Refining a nanobody against a PIN domain-containing protein

The surface covered by the nanobody was mostly helical, with hydrophobic side chains lying among polar and charged ones and a few loop residues alongside. It belonged to a PIN domain-containing protein from Halobacteriales. Nothing was measured in the laboratory: all structures and effects on binding were computed.

Target sequence: MNCLDSSFLIDYLNGRSAAQTFLDDHPTEAFYTPSLVLFELYDGLVEHTDRMLDEFDDSLDWVTPMPFTAASSREAIKIKQELKANGTPVNLKDVFIAGTVREVGGTIVTRDGHFEHIEGLPVENY

Starting nanobody: QVQLVESGGGLVQAGGSLRLSCAASGSGLNIYVMGWYRQAPGKQRELVAAIIMILSTEYADSVKGRFTLSRDNAKNTVYLQMNSLKPEDTAVYYCNVRADGDYWGQGTQVTVSS

Predicted complex (target, then binder):
């Protein structure tokens, strides 16, 4: 279950070849993204949000949003405590994203190194 | 950290053309918007043109049909092709990049003479 993070989607939306090559190498797979990743991207578009929300959503119609649920929240708090126990700085957005993905047994597709400190969460670079 | 390098300004006769460029550099560039603003003496800074990712390109009404904004994604570079220049296009032109913050170039002078 390939779960795309914000770095991947930003690269895709900027037309960068690494993201397109990854998609081309996985032609039969479904792609997902945590809803908090979408929030992060909307936040980055804040000056154009009212005018760009439909265009943005249309550009990602091939990606299935993953909701942040009570089960995601329980998984996220476990991740937060694991990171505190090993002295890793806690970023709440990353913890919520990781909780959403790990709860369903997914893999995060990212160029970011932040998720590699989270046990039981497969990370794929592109 | 985003760094901007602007070029292409100068003096041109009315009806002429200029091409501005702005190259953005830095690691892990999460670019949302690239574009150009301008400010004439005694006036407020105004939008000229902006590219919002692959989603949209927007132009001020005063430049539509004369100016074309384009982007080289591999170089993180935006180009403003300015054709049919008028004296009222005379201004300092500023590159703007919105990424992890809001970044501005130092400005390049465009002067259009009669």
């Amino acid at each position: 279950m390939n779960c795309l993070d914000s770095s991947f989607l930003i690269d895709y939306l900027n037309g960068r070849s690494a993201a397109q090559t990854f998609l081309d190498d996985h032609p039969t797979e479904a792609f997902y993204t945590p809803s908090l990743v979408l929030f992060e991207l909307y936040d980055g578009l804040v000056e154009h949000t009212d005018r760009m929300l439909d265009e943005f959503d249309d550009s990602l119609d091939w990606v299935t949003p993953m909701p942040f649920t009570a089960a995601s929240s329980r998984e996220a708090i476990k991740i937060k405590q694991e990171l505190k126990a090993n002295g890793t700085p806690v970023n709440l957005k990353d913890v919520f994203i990781a909780g959403t993905v790990r709860e369903v047994g997914g893999t995060i597709v990212t160029r970011d190194g932040h998720f590699e400190h989270i046990e039981g969460l497969p990370v794929e670079n592109y | 950290q985003v760094q901007l390098v602007e070029s292409g300004g100068g003096l041109v006769q009315a009806g002429g053309s200029l091409r501005l460029s702005c190259a953005a550099s830095g690691s892990g560039l999460n670019i949302y918007v690239m574009g150009w603003y301008r400010q004439a003496p005694g006036k407020q800074r105004e939008l000229v043109a902006a590219i919002i990712m692959i989603l949209s390109t927007e132009y001020a009404d005063s430049v539509k049909g004369r100016f074309t904004l384009s982007r080289d994604n591999a170089k993180n570079t935006v180009y403003l092709q300015m054709n049919s220049l008028k004296p009222e296009d005379t201004a300092v032109y500023y590159c703007n990049v919105r990424a992890d913050g809001d970044y501005w170039g130092q400005g390049t002078q465009v002067t259009v003479s009669s």

Residues are numbered sequentially along each chain, without an antibody numbering scheme. Every swap was made in the nanobody and judged against the current lead, initially the starting design.

The first step combined Y32R in CDR1 with I52A in CDR2. Y32 had rested against target I10, L41, G44 and L45, while I52 only grazed target L45 and M52. The modelled verdict was strongly detrimental, and no reliable binding pose emerged. Placing a charge among hydrophobic residues was a plausible cause, although shortening I52 could also have contributed.

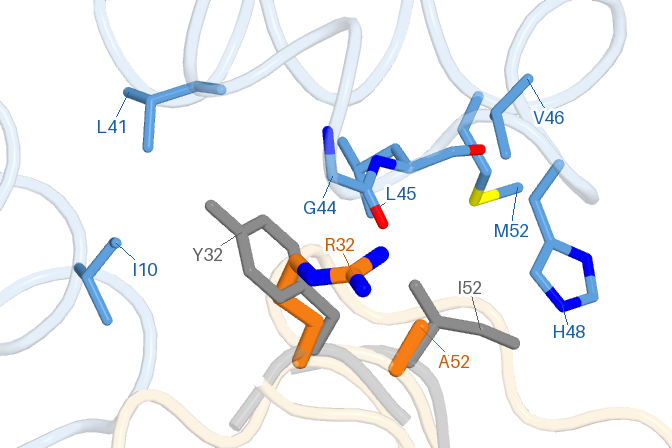
Y32R and I52A overlaid on the earlier pose near target I10, L41, L45 and M52, with old side chains gray, new ones orange and target residues blue. The close-ups each come from a single predicted structure, whose polar contacts are dashed; the text counts only contacts that most of the models share.

The second step paired Y32F, at the same hydrophobic patch, with L55K in CDR2, where leucine had touched target E55 and F56. The predicted outcome was a loss of affinity. F32 no longer reached target L45, and K55 lay against target L13 without forming a salt bridge to E55. Either loss of nonpolar contact could have been responsible.

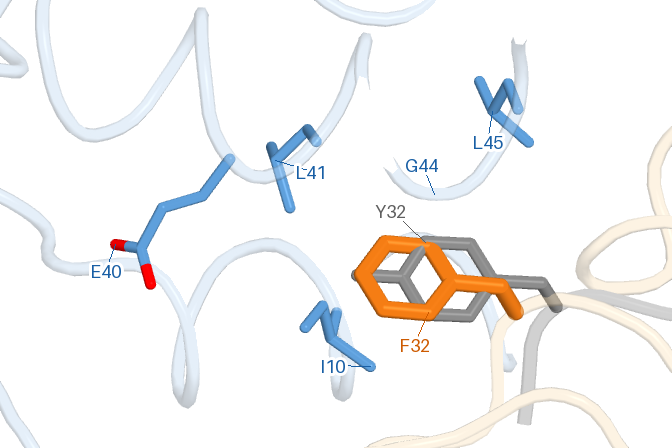
Y32F beside target I10, L41, G44 and L45.

Next came V33P in CDR1 and I54T in CDR2. V33 had just brushed target H48, whereas I54 contacted target L13 and N14 and shared a backbone hydrogen bond with L13. In the model, the pair seemed to hurt binding badly, leaving no trustworthy pose. Proline restricts the backbone and may have distorted CDR1, but its effect could not be separated from that of threonine.

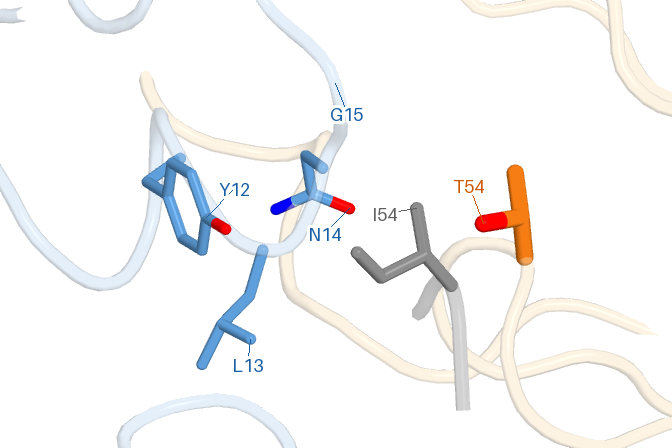
I54T overlaid on the earlier pose near target L13 and N14.

The fourth step combined N30D in CDR1 with I54N. N30 had touched target I10 and hydrogen-bonded to R111, and I54 still lay against target L13 and N14. The computed verdict was beneficial, and this variant became the current lead. D30 formed a salt bridge with target R111, though it also sat near the like charge of D11. N54 kept the backbone pairing and added a hydrogen bond to the backbone of target L13. Either new polar interaction might have explained the gain.

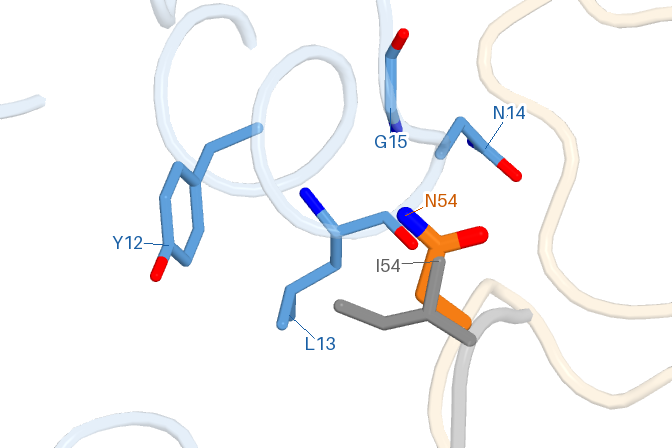
I54N beside target L13 and N14.

The fifth step tried Y32I and L55I. In the current lead, Y32 covered its usual patch and L55 touched target L45 and F56. The prediction was essentially no change in affinity, so neither swap was kept. I32 retained target I10, G44 and L45 but lost L41, while I55 met target L13, E55 and F56. Both positions remained hydrophobic, which probably made the exchange tolerable.

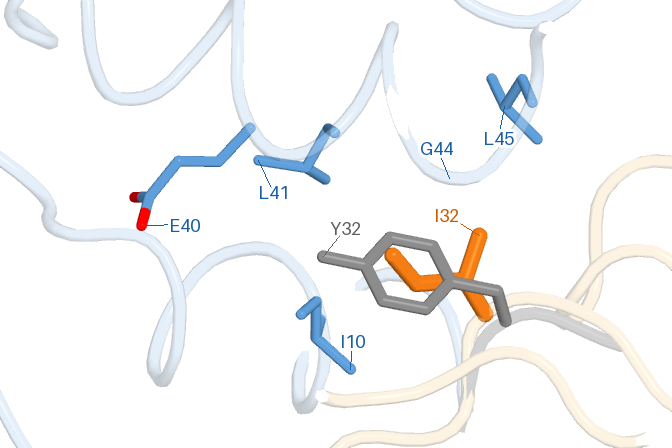
Y32I beside target I10, L41, G44 and L45.

Y32K was then joined to M53I in CDR2, replacing the tyrosine on the hydrophobic patch and a methionine that lay on target I10 and L13. Modelled binding appeared to suffer severely. K32 exchanged its nonpolar contacts for a hydrogen bond to the backbone of target E40, I53 touched target L13 and L45, and nanobody N54 lost its backbone pairing with L13. As with arginine, a charge at position 32 seemed ill suited, though again a second swap shared the result.

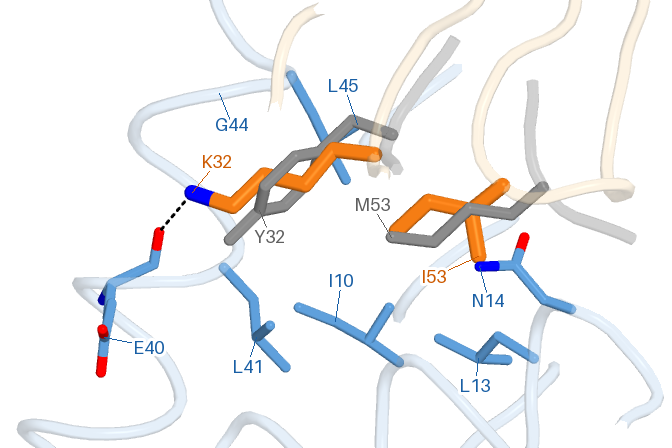
Y32K and M53I among target I10, L13, E40, L41 and L45.

The seventh step made Y32M alone, exchanging the ring that touched target I10, L41, G44 and L45. The model judged it beneficial, and it joined the current lead. Methionine kept all these contacts, while nanobody D30 gained contact with target S7 and nanobody M53 with target N14. A flexible hydrophobic chain may have fitted the patch more comfortably than a rigid ring, letting its neighbours settle closer.

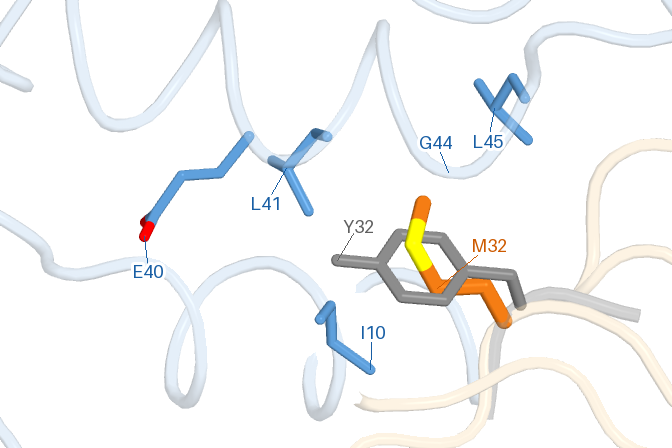
Y32M beside target I10, L41, G44 and L45.

The eighth step introduced L55Y and S56Y in CDR2. L55 had rested on target M52 and F56, and S56 on M52. A large loss of affinity was predicted. Y55 extended to target S59 and hydrogen-bonded to the backbone of E55, and Y56 hydrogen-bonded to target R51, but nanobody N54 lost its packing against target L13. The added contacts did not explain the loss; two bulky rings may have disturbed the seating of the loop.

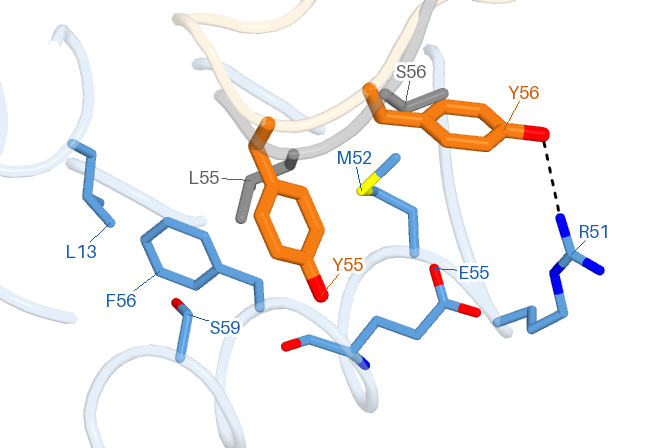
L55Y and S56Y near target R51, M52, E55, F56 and S59.

S56K followed on its own, lengthening the residue that touched target M52. It seemed to help binding in the model and was carried into the current lead. K56 kept the M52 contact and hydrogen-bonded to target T49, while nanobody E58 gained a hydrogen bond to the backbone of T49. These bonds may have contributed, but the contacts alone could not establish the cause.

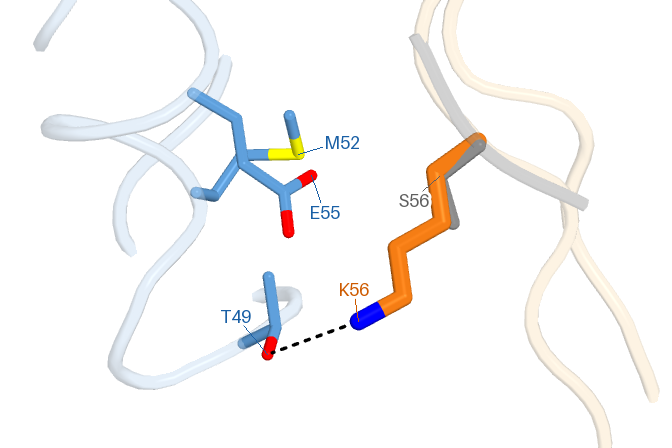
S56K near target T49, M52 and E55.

The tenth step, K56G, removed the side chain that reached target T49 and M52. The computed verdict was inconsequential, and lysine stayed. Glycine hardly met M52 and both new bonds to T49 disappeared, while nanobody L55 shifted from target M52 toward L45 and E55. Those bonds were apparently dispensable, perhaps because a more flexible loop could compensate.

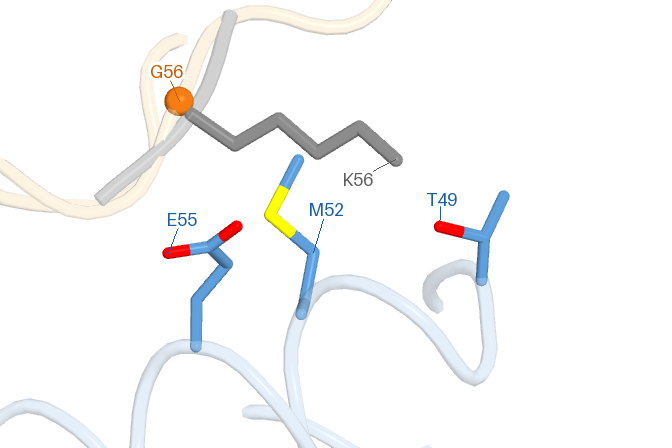
K56G near target T49, M52 and E55.

The eleventh step combined M32F with L55Y. M32 had covered the patch around target I10 and L41, and L55 had touched target M52 and F56. Predicted affinity fell steeply. F32 kept the same partners as methionine, but Y55 touched only target S59, and the contacts that nanobody D30 and M53 had gained with Y32M vanished. A new salt bridge from nanobody K56 to target E55 did not rescue the variant. Tyrosine at 55 had now accompanied two large losses, making it a suspect, though it was never tested alone.

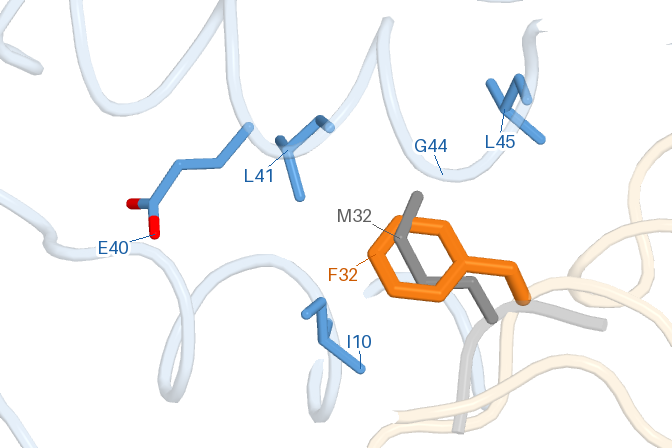
M32F beside target I10, L41, G44 and L45.

I52S then replaced an isoleucine that by now sat against target H48 and M52. This single swap appeared to damage modelled binding greatly. Serine only skimmed target L45, nanobody M32 lost its contact with L45, and nanobody N54 lost its backbone bond to target L13. Hydrophobic bulk at 52 probably supported both loops, which would also fit the earlier result involving alanine.

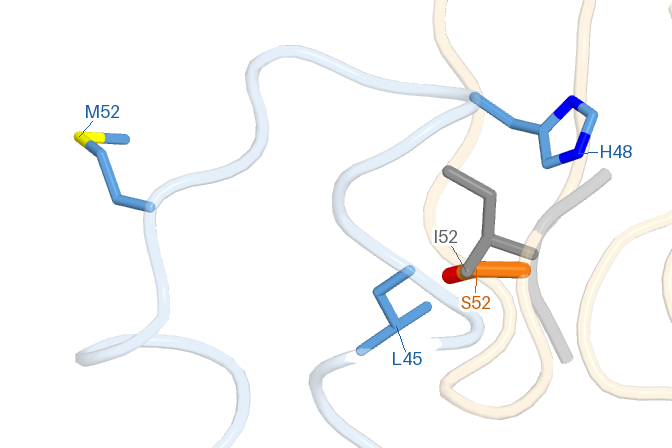
I52S near target L45, H48 and M52.

The thirteenth step paired D30N with I52V. D30 had touched target S7 and I10 and formed the salt bridge with R111, and I52 had contacted target H48 and M52. The model found the pair inconsequential, leaving the current lead in place. N30 kept its packing and hydrogen-bonded to R111, while V52 retained both partners. Losing the salt bridge may have been offset by relief of the repulsion from target D11.

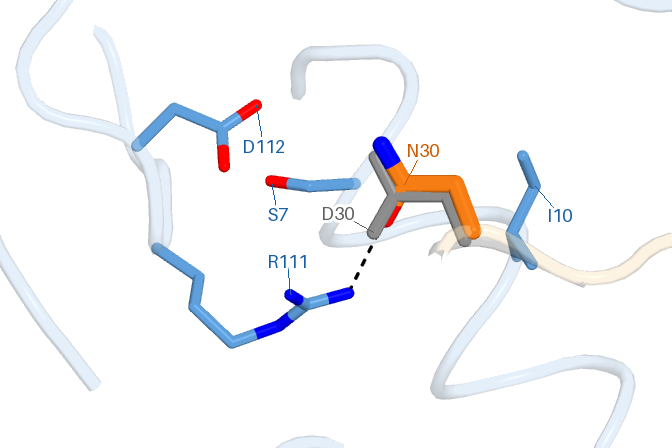
D30N near target S7, I10 and R111.

I52V was next made alone, trimming the side chain against target H48 and M52. No appreciable change in affinity was predicted, and isoleucine was retained. Valine held both contacts, so it apparently supplied enough bulk. The result also implied that D30N had been nearly neutral, pointing indirectly to I54N as the larger contributor in the fourth step.

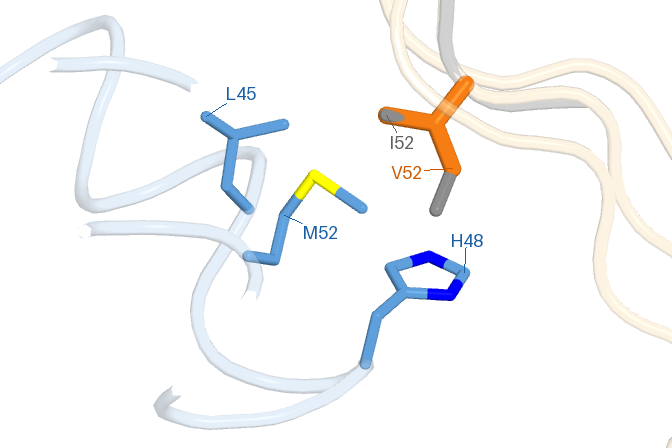
I52V near target L45, H48 and M52.

The fifteenth step combined V33I with K56G. V33 had leaned on target H48, and K56 had reached target T49 and M52. The pair seemed binding-neutral in the model and was not adopted. I33 still touched H48, although nanobody I52 lost its contact there, and G56 again scarcely reached M52. Since K56G alone had changed little, the extra methyl group at 33 probably offered little too.

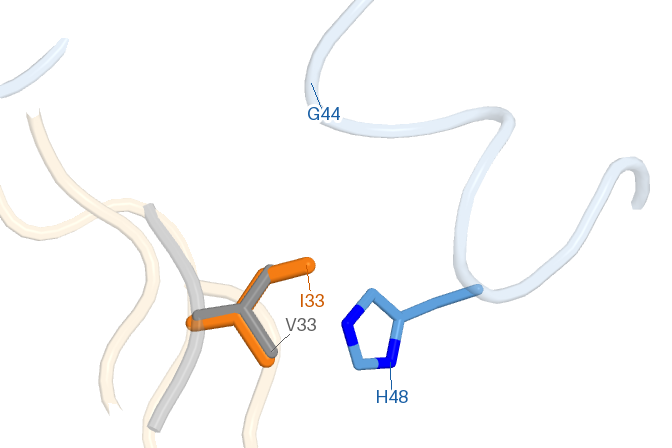
V33I near target G44 and H48.

The sixteenth step brought together I31R in CDR1 and L55F. I31 had hydrogen-bonded through its backbone to target N14, and L55 had lain on target M52 and F56. The computed verdict was detrimental. R31 kept the backbone bond and F55 spread onto target L45, E55 and S59, but the pose shifted. Nanobody D30 left target S7 and I10, and nanobody M32 left L45. The larger ring may have displaced CDR1, although arginine could not be excluded as a cause.

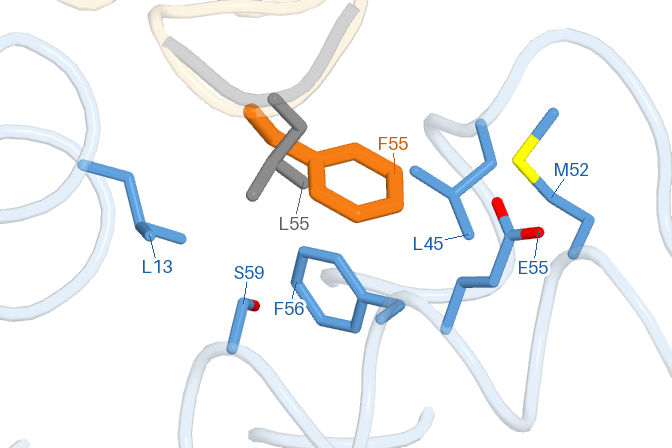
L55F among target L45, M52, E55, F56 and S59.

The best design overall was the lead from the ninth step, carrying N30D, Y32M, I54N and S56K. Its interface was modelled with confidence, and it was predicted to bind far better than the starting nanobody.

Final nanobody: QVQLVESGGGLVQAGGSLRLSCAASGSGLDIMVMGWYRQAPGKQRELVAAIIMNLKTEYADSVKGRFTLSRDNAKNTVYLQMNSLKPEDTAVYYCNVRADGDYWGQGTQVTVSS

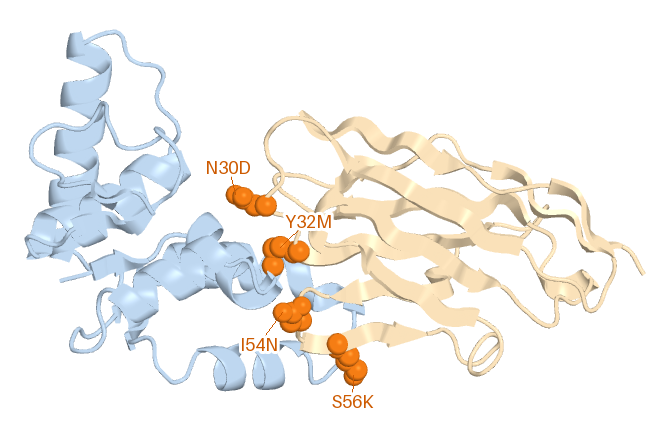
The final complex, with the target pale blue, the nanobody pale orange and the side chains that differ from the start as orange spheres.

The predictions favored a hydrophobic core built from both CDR1 and CDR2. Nanobody position 32 did best with methionine against target I10, L41, G44 and L45. Position 52 needed the bulk of isoleucine or valine against target H48 and M52, with nanobody M53 resting on target I10 and L13 and an aliphatic residue at 55 facing target F56. Around this core, the model favored asparagine at 54 along the target L13 backbone and accepted aspartate or asparagine at 30 near target R111. Lysine at 56 outperformed serine, though glycine served about as well. Polar contacts from unaltered residues completed the site, joining nanobody R71, N73 and N76 to target N14 and R16, nanobody E58 to target H48 and T49, and nanobody R98 to target E47.

The clearest thing to avoid was serine at 52. Positive charges at 32, aromatic rings or lysine at 55 and proline at 33 also accompanied predicted losses, though only in paired swaps. Extra contacts were not enough when they came at the expense of the core packing.